# Mutating a nanobody against PemK

A leucine on a loop of the target, the growth inhibitor PemK, lay against both CDR1 and the framework of the starting nanobody. The site extended from that loop to a strand and a helix. All structures and binding changes described here were predicted by computation, and none was measured.

Target sequence: MRRGELWRSPSSIRDRVVLLVTSQTLIDQGVTMLYAVEATADDPGPSLLTIPVLVAGQQHWLNIQRGLTRVYRGNLTESYGMAGPAVLEQLDALLRVALDL

Starting nanobody: QVQLQESGGGLVAAGGSLRLSCAASGNNLRIGPMGWYRQAPGKERELVASISGDGTPNYADSVKGRFTISRDNAKNTVYLAMASLKPEDTAVYYCAAVALIYDDSGRRSRPPKLYWGQGTQVTVSS

Predicted starting complex, target first:
Amino acid sequence: MRRGELWRSPSSIRDRVVLLVTSQTLIDQGVTMLYAVEATADDPGPSLLTIPVLVAGQQHWLNIQRGLTRVYRGNLTESYGMAGPAVLEQLDALLRVALDL
Amino acid sequence: QVQLQESGGGLVAAGGSLRLSCAASGNNLRIGPMGWYRQAPGKERELVASISGDGTPNYADSVKGRFTISRDNAKNTVYLAMASLKPEDTAVYYCAAVALIYDDSGRRSRPPKLYWGQGTQVTVSS
């Protein structure tokens, strides 16, 4: 399990894909709560706070405004692998814009 | 210092075309997402087109099929080609971009920020 990895995160309400943003140090320490950004298959329209990403070859969008969330480690069921380095760089920049860091 | 400069606005007859440009300037600059907002009198500012750092465009429904956003990363410039213009497209058009500034060693020297241009007027006569 790595920071920047896309995971399936099913819930009682809906089946979701999330990108892990919790630091690798905390992930390695076995923390049960992880910060993540949801990747949705629905096109959100124009935005400066969304990032296009492929999940198992299917177009998704990471949405900073609506998709910043927490997930339980135990609820993650399937890895789709790492988001590419360009996606991760855009994500870092947009999270910093959104959070004023 | 990052600055965004729009150009290409003006008066055009309905059914006509215009091409807006927005150039970002600054040293050691990398531009992430860029977009075009517009604001008509008495209305809220609306994002009509966006383009991601990798060049993926997106459009508001009101302009789909008529407007095309593109970017030239070598010039740090975004374009908005507007065709089939209607009187309701009349607005001040603003360029916006997320920008990252790096030092000479390639480390980020300032927090990423959203930057705005000063706006360019587009007027579509009936």

Numbering runs sequentially along each chain, not by an antibody scheme. The leucine, target L48, met binder P33 and Y37. CDR2 covered target loop residues D43 to S47 and strand residue P52, while CDR1 and CDR3 reached the helix bearing E89, A93 and L94. Each variant was built on and compared with the incumbent, the best design so far.

## S50→A + T56→N

This pair gave a predicted loss. Binder S50 had hydrogen-bonded to the backbone of target S47, and T56 had rested on target P52. Alanine cannot make that bond, a plausible cost, but the variant could not be placed reliably.

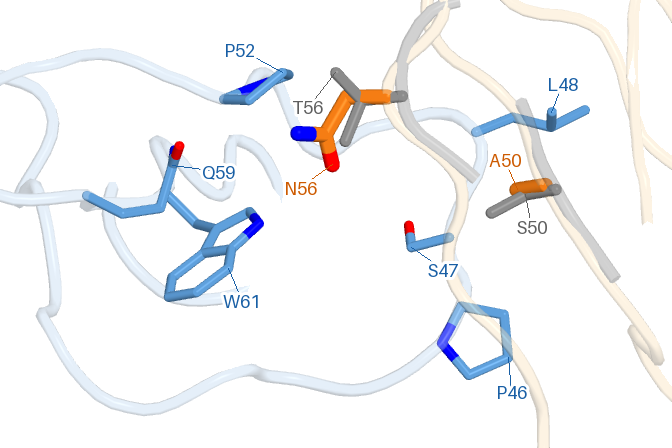
S50→A + T56→N near target S47 and P52, with old side chains gray, new ones orange and target residues blue. Only one of the repeated predictions is pictured each time, with dashes for its possible hydrogen bonds; the description keeps to bonds found in a majority of the models.

## N58→Y + L114→I

A predicted loss followed these mutations. In CDR2, N58 had hydrogen-bonded to target D43 and the G45 backbone, whereas CDR3's L114 had only grazed target L48 and V97. Without a dependable pose, neither mutation could be singled out.

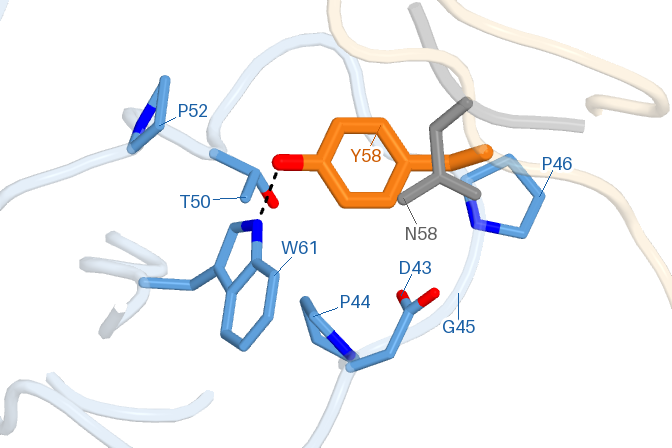
N58→Y beside target D43, G45 and P46.

## P33→L + A96→L + P112→I

The three together produced a large predicted loss. Binder P33 had sat against target L48 and L94, A96 had skimmed L48, and P112 had met target A93 and R96. Larger side chains may have crowded the interface, though no trustworthy pose emerged to show it.

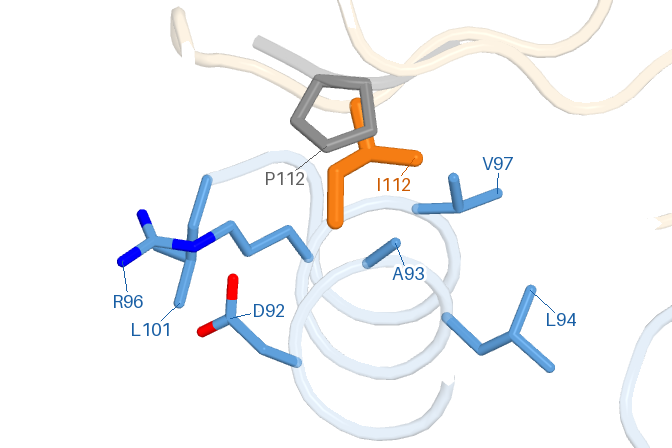
P112→I near target A93 and R96, with the variant laid onto the earlier design's pose.

## Y59→R

Predicted binding was essentially unchanged, and the incumbent stayed. Tyrosine and arginine at this CDR2 position both merely brushed target P46, suggesting a peripheral role.

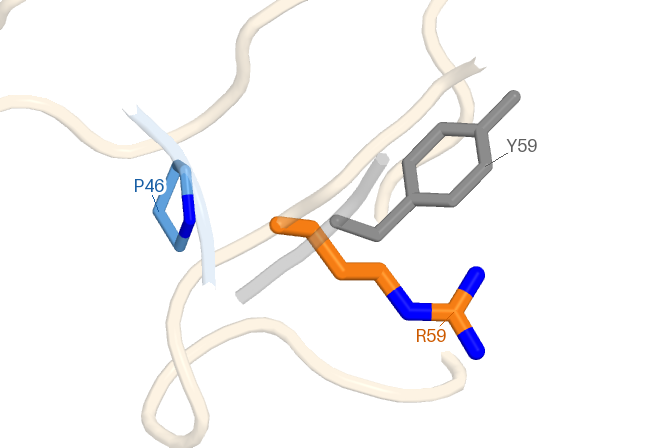
Y59→R beside target P46.

## P33→F + Y59→M

This variant showed a large predicted loss, and its placement was uncertain. Since binder position 59 had tolerated arginine, the likelier cause was a phenyl ring too bulky for proline's place against target L48 and L94, although that mutation was not isolated.

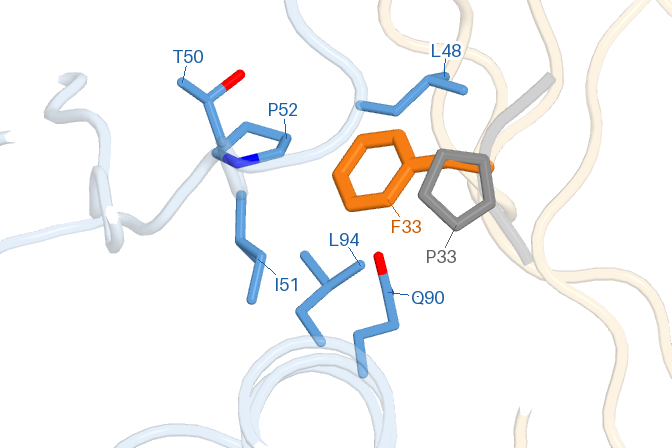
P33→F near target L48, Q90 and L94.

## G53→L

Leucine brought a predicted gain and was carried forward. The CDR2 glycine had scarcely reached target Q90, whereas leucine packed against it. Covering the glutamine's methylene groups probably added useful nonpolar contact, even though binder N58 lost its hydrogen bond to the target G45 backbone.

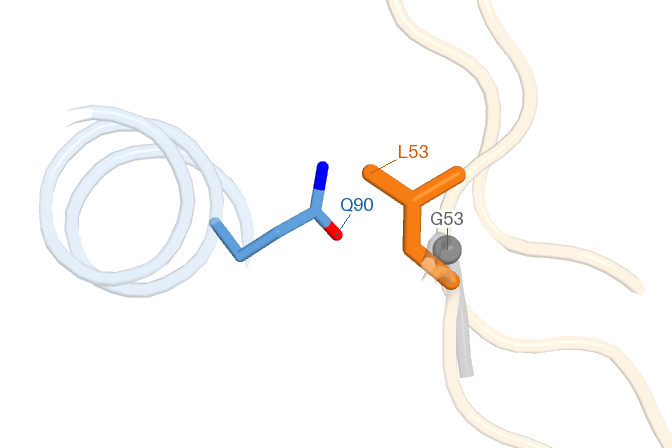
G53→L beside target Q90.

## S50→A

On its own, this mutation caused a predicted loss. Serine had packed against target P46 and S47 and bonded to the S47 backbone, while alanine made only glancing contact with P46, S47 and L48. The hydroxyl apparently helped fasten CDR2 to the loop.

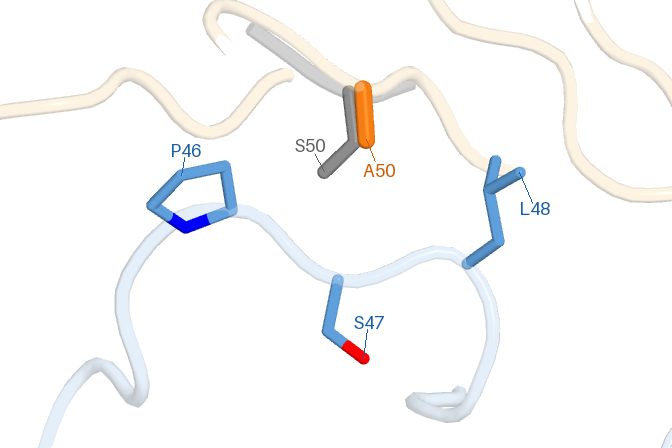
S50→A facing target P46, S47 and L48.

## D54→G

The result was a predicted loss. Binder D54 had lightly touched target P52, glycine made no lasting contact, and binder N58 regained its bond to the target G45 backbone. These contacts did not readily explain the outcome; a more flexible CDR2 was one possibility.

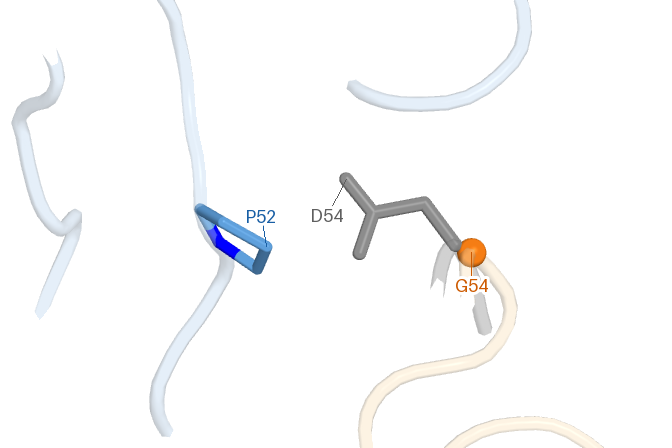
D54→G near target P52.

## L53→G + N58→Y

Together these led to a large predicted loss, with no reliable pose. The reversion removed the leucine that had covered target Q90, while tyrosine replaced the asparagine bonded to target D43. Both may have contributed.

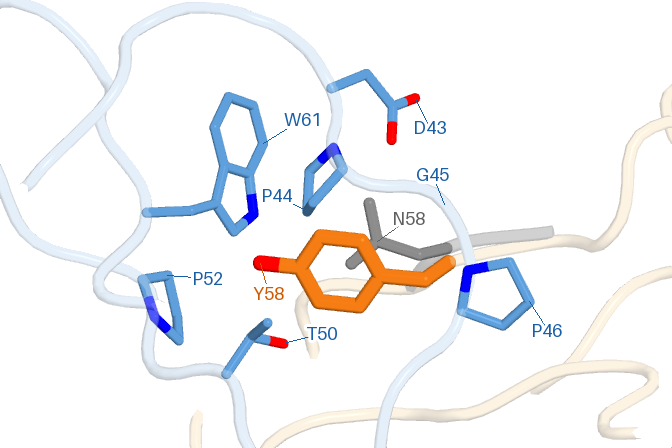
N58→Y near target D43 and P46, with the variant superposed on the earlier design's pose.

## G32→K

Lysine here gave a large predicted loss. The CDR1 glycine had lain just within reach of target Q90, and the variant's binding mode was unresolved. Despite the nearby acidic target E89, a long, charged side chain may have been hard to accommodate.

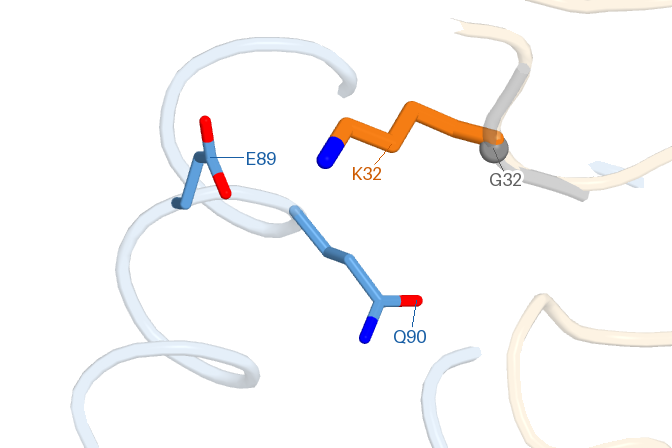
G32→K near target E89 and Q90.

## P33→L

A predicted loss came from this mutation alone. Proline had fitted against target L48 and L94, and the leucine variant could not be positioned with confidence. Hydrophobicity did not seem to suffice, so proline's compactness or its restraint of CDR1 probably mattered.

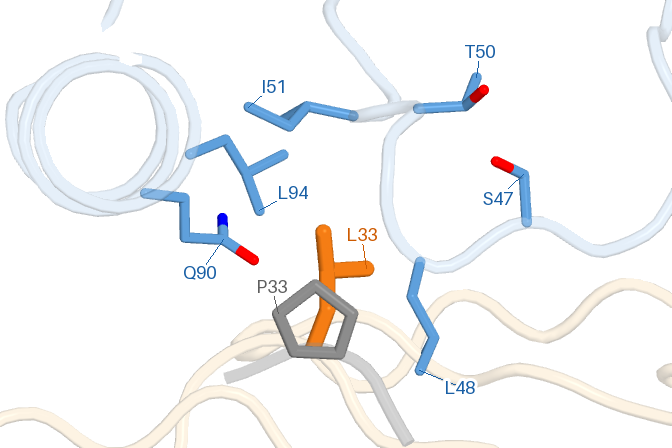
P33→L near target L48 and L94.

## R30→L + N58→P

The predicted loss for this pair was large. Leucine could not keep binder R30's salt bridge to target E89, nor proline N58's hydrogen bond to target D43. No credible pose resulted, and the two costs could not be separated.

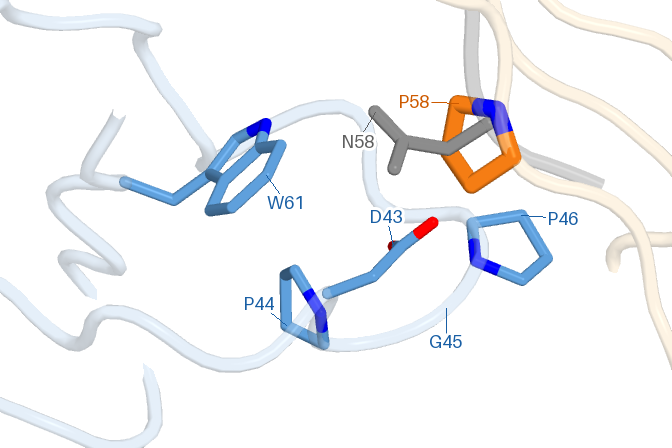
N58→P beside target D43, G45 and P46.

## G32→L + T56→I

This pair delivered a large predicted gain and became the incumbent. Binder L32 settled against target Q90, and I56 kept threonine's contact with target P52, though binder L100 came away from target A93. Isoleucine plausibly suited the nonpolar proline ring better, and leucine could cover Q90 without the charge that lysine had brought. Neither mutation could be credited alone.

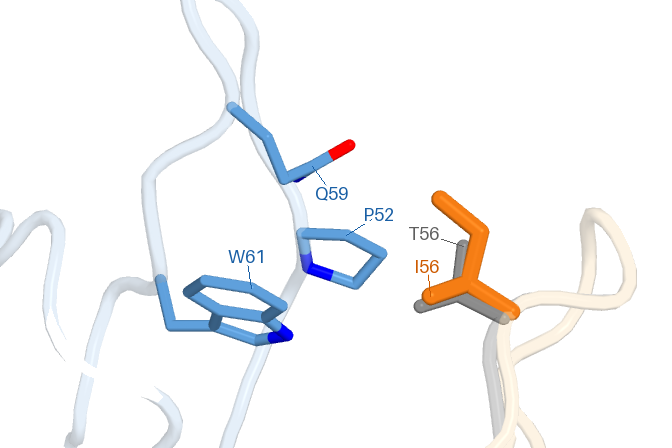
T56→I near target P52, Q59 and W61.

## R30→K + V98→I + R110→G

These mutations yielded a predicted gain, and all three were kept. In CDR3, V98 had contacted target L94, while the larger I98 also reached L48 and V97, perhaps filling hydrophobic space between loop and helix. Binder K30 retained the salt bridge to target E89 but not arginine's packing, and position 110 made no persistent contact either way. Binder Y37, N58 and P112 picked up packing with target L48, P44 and V97, respectively. Individual contributions remained unresolved.

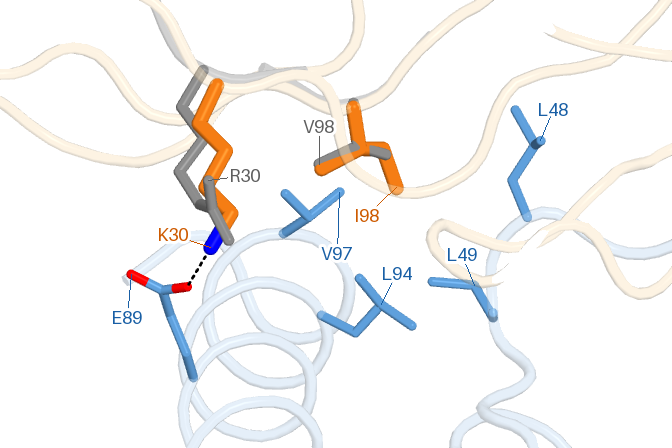
V98→I and R30→K with target L48, E89, L94 and V97.

## L100→V + Y102→G

Shortening these CDR3 side chains meant a predicted loss. L100 had leaned on target E89 and Y102 had hydrogen-bonded to it. Neither replacement held a contact, presumably for lack of reach.

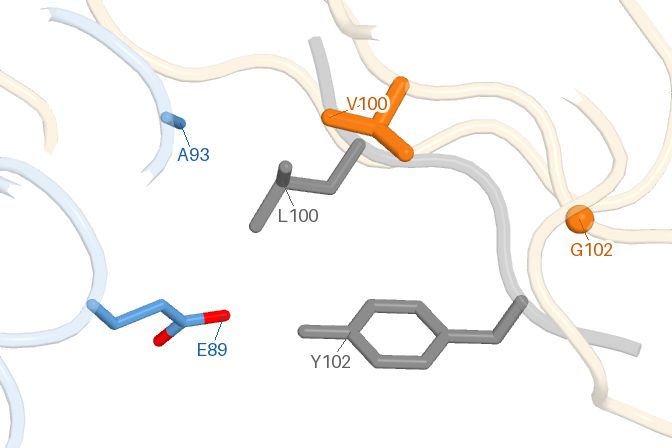
L100→V + Y102→G near target E89 and A93.

## N58→Y + Y102→D

A large predicted loss accompanied this combination. Binder Y58 still bonded to target D43 and now lay against D43, P46 and W61. Binder L32, P33 and L53 gained contacts, but P33 left target L94, and S50 lost its P46 packing and S47 backbone bond. Binder D102 gave up tyrosine's bond to target E89 and may have been repelled by the like charge.

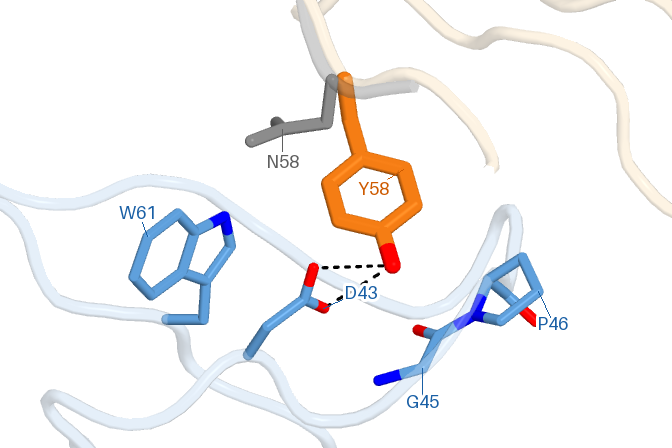
N58→Y near target D43, P46 and W61, with the old binder laid onto the new pose.

## S50→Q + I56→Y

Enlarging both residues resulted in a large predicted loss. Binder Q50 added packing with target L48, and Y56 with target Q59. However, the S47 backbone bond disappeared, as did a salt bridge from framework K64 to target D43, and binder N58 shifted from target P44 to P46. Extra contact seemingly could not replace well-placed polar bonds.

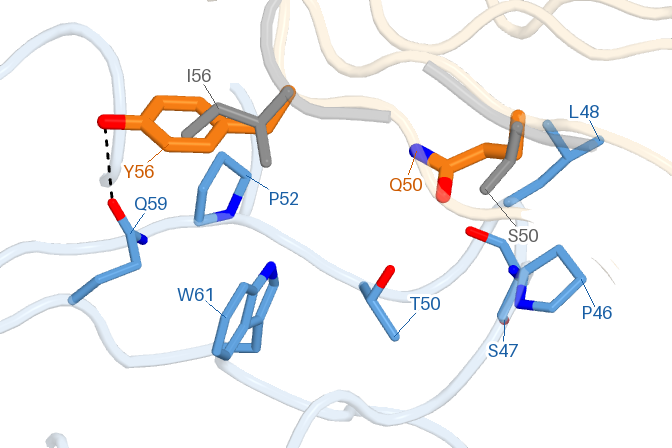
S50→Q + I56→Y near target S47, L48, P52 and Q59.

## S52→D + I98→T + Y102→K

This variant registered a large predicted loss and had no convincing pose. It put a charge where binder S52 had met target P52, a hydroxyl where I98 had met target L48, L94 and V97, and lysine where Y102 had bonded to target E89. Polar groups facing nonpolar surfaces were a possible cause.

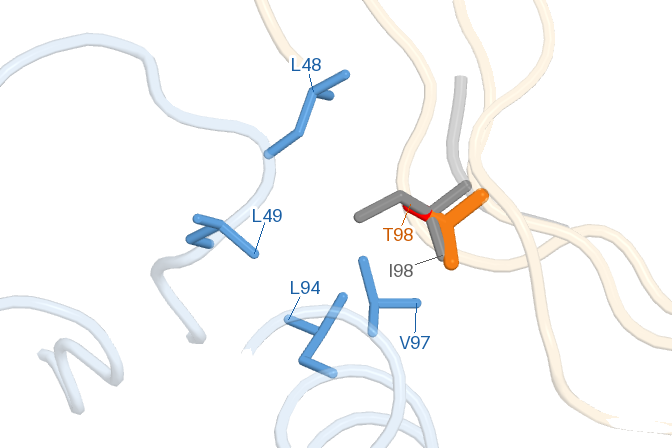
I98→T near target L48, L94 and V97.

## P112→D

Aspartate produced a predicted loss. At this CDR3 position it formed a salt bridge with target R96 and still met A93, but lost proline's packing against R96 and V97. The ion pair probably did not repay the lost nonpolar contact and rigidity.

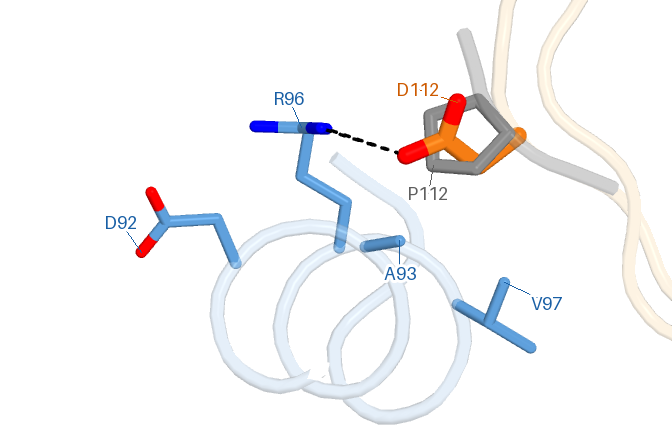
P112→D beside target A93, R96 and V97.

## The final design

The best design carried R30→K + G32→L + G53→L + T56→I + V98→I + R110→G. It showed a large predicted gain over the start, with a confidently modelled interface.

Final nanobody: QVQLQESGGGLVAAGGSLRLSCAASGNNLKILPMGWYRQAPGKERELVASISLDGIPNYADSVKGRFTISRDNAKNTVYLAMASLKPEDTAVYYCAAIALIYDDSGRRSGPPKLYWGQGTQVTVSS

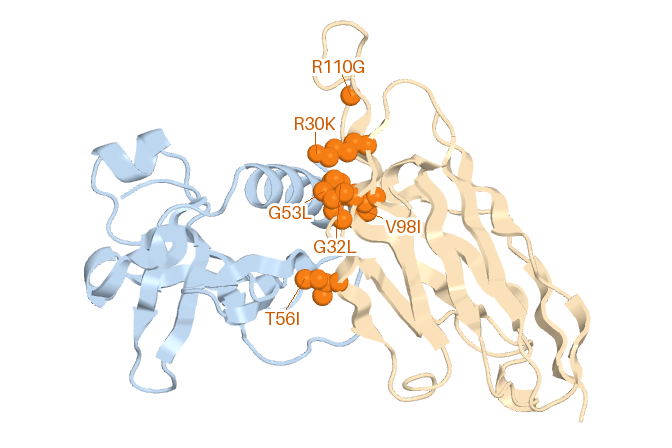
The final complex, with the target pale blue, the binder pale orange and side chains that differ from the start as orange spheres.

## What this target wants from a binder

Along the target loop, the predictions favored small polar side chains: binder S50 for the S47 backbone and N58 for D43, although N58 was only ever changed alongside other residues. At the hydrophobic patch of target L48, L94 and V97, they favored compact prolines at binder positions 33 and 112, together with I98.

Moderately sized aliphatic residues were favored near target Q90 and P52: binder L53 on its own evidence, and L32 and I56 as a pair. Target E89 was best served by a positive charge at binder position 30, with L100 and Y102 long enough to reach it.

The predictions argued against bulk at binder position 33, lysine at 32, glycine at 54, removing the S50 hydroxyl, and trading P112's packing for a salt bridge.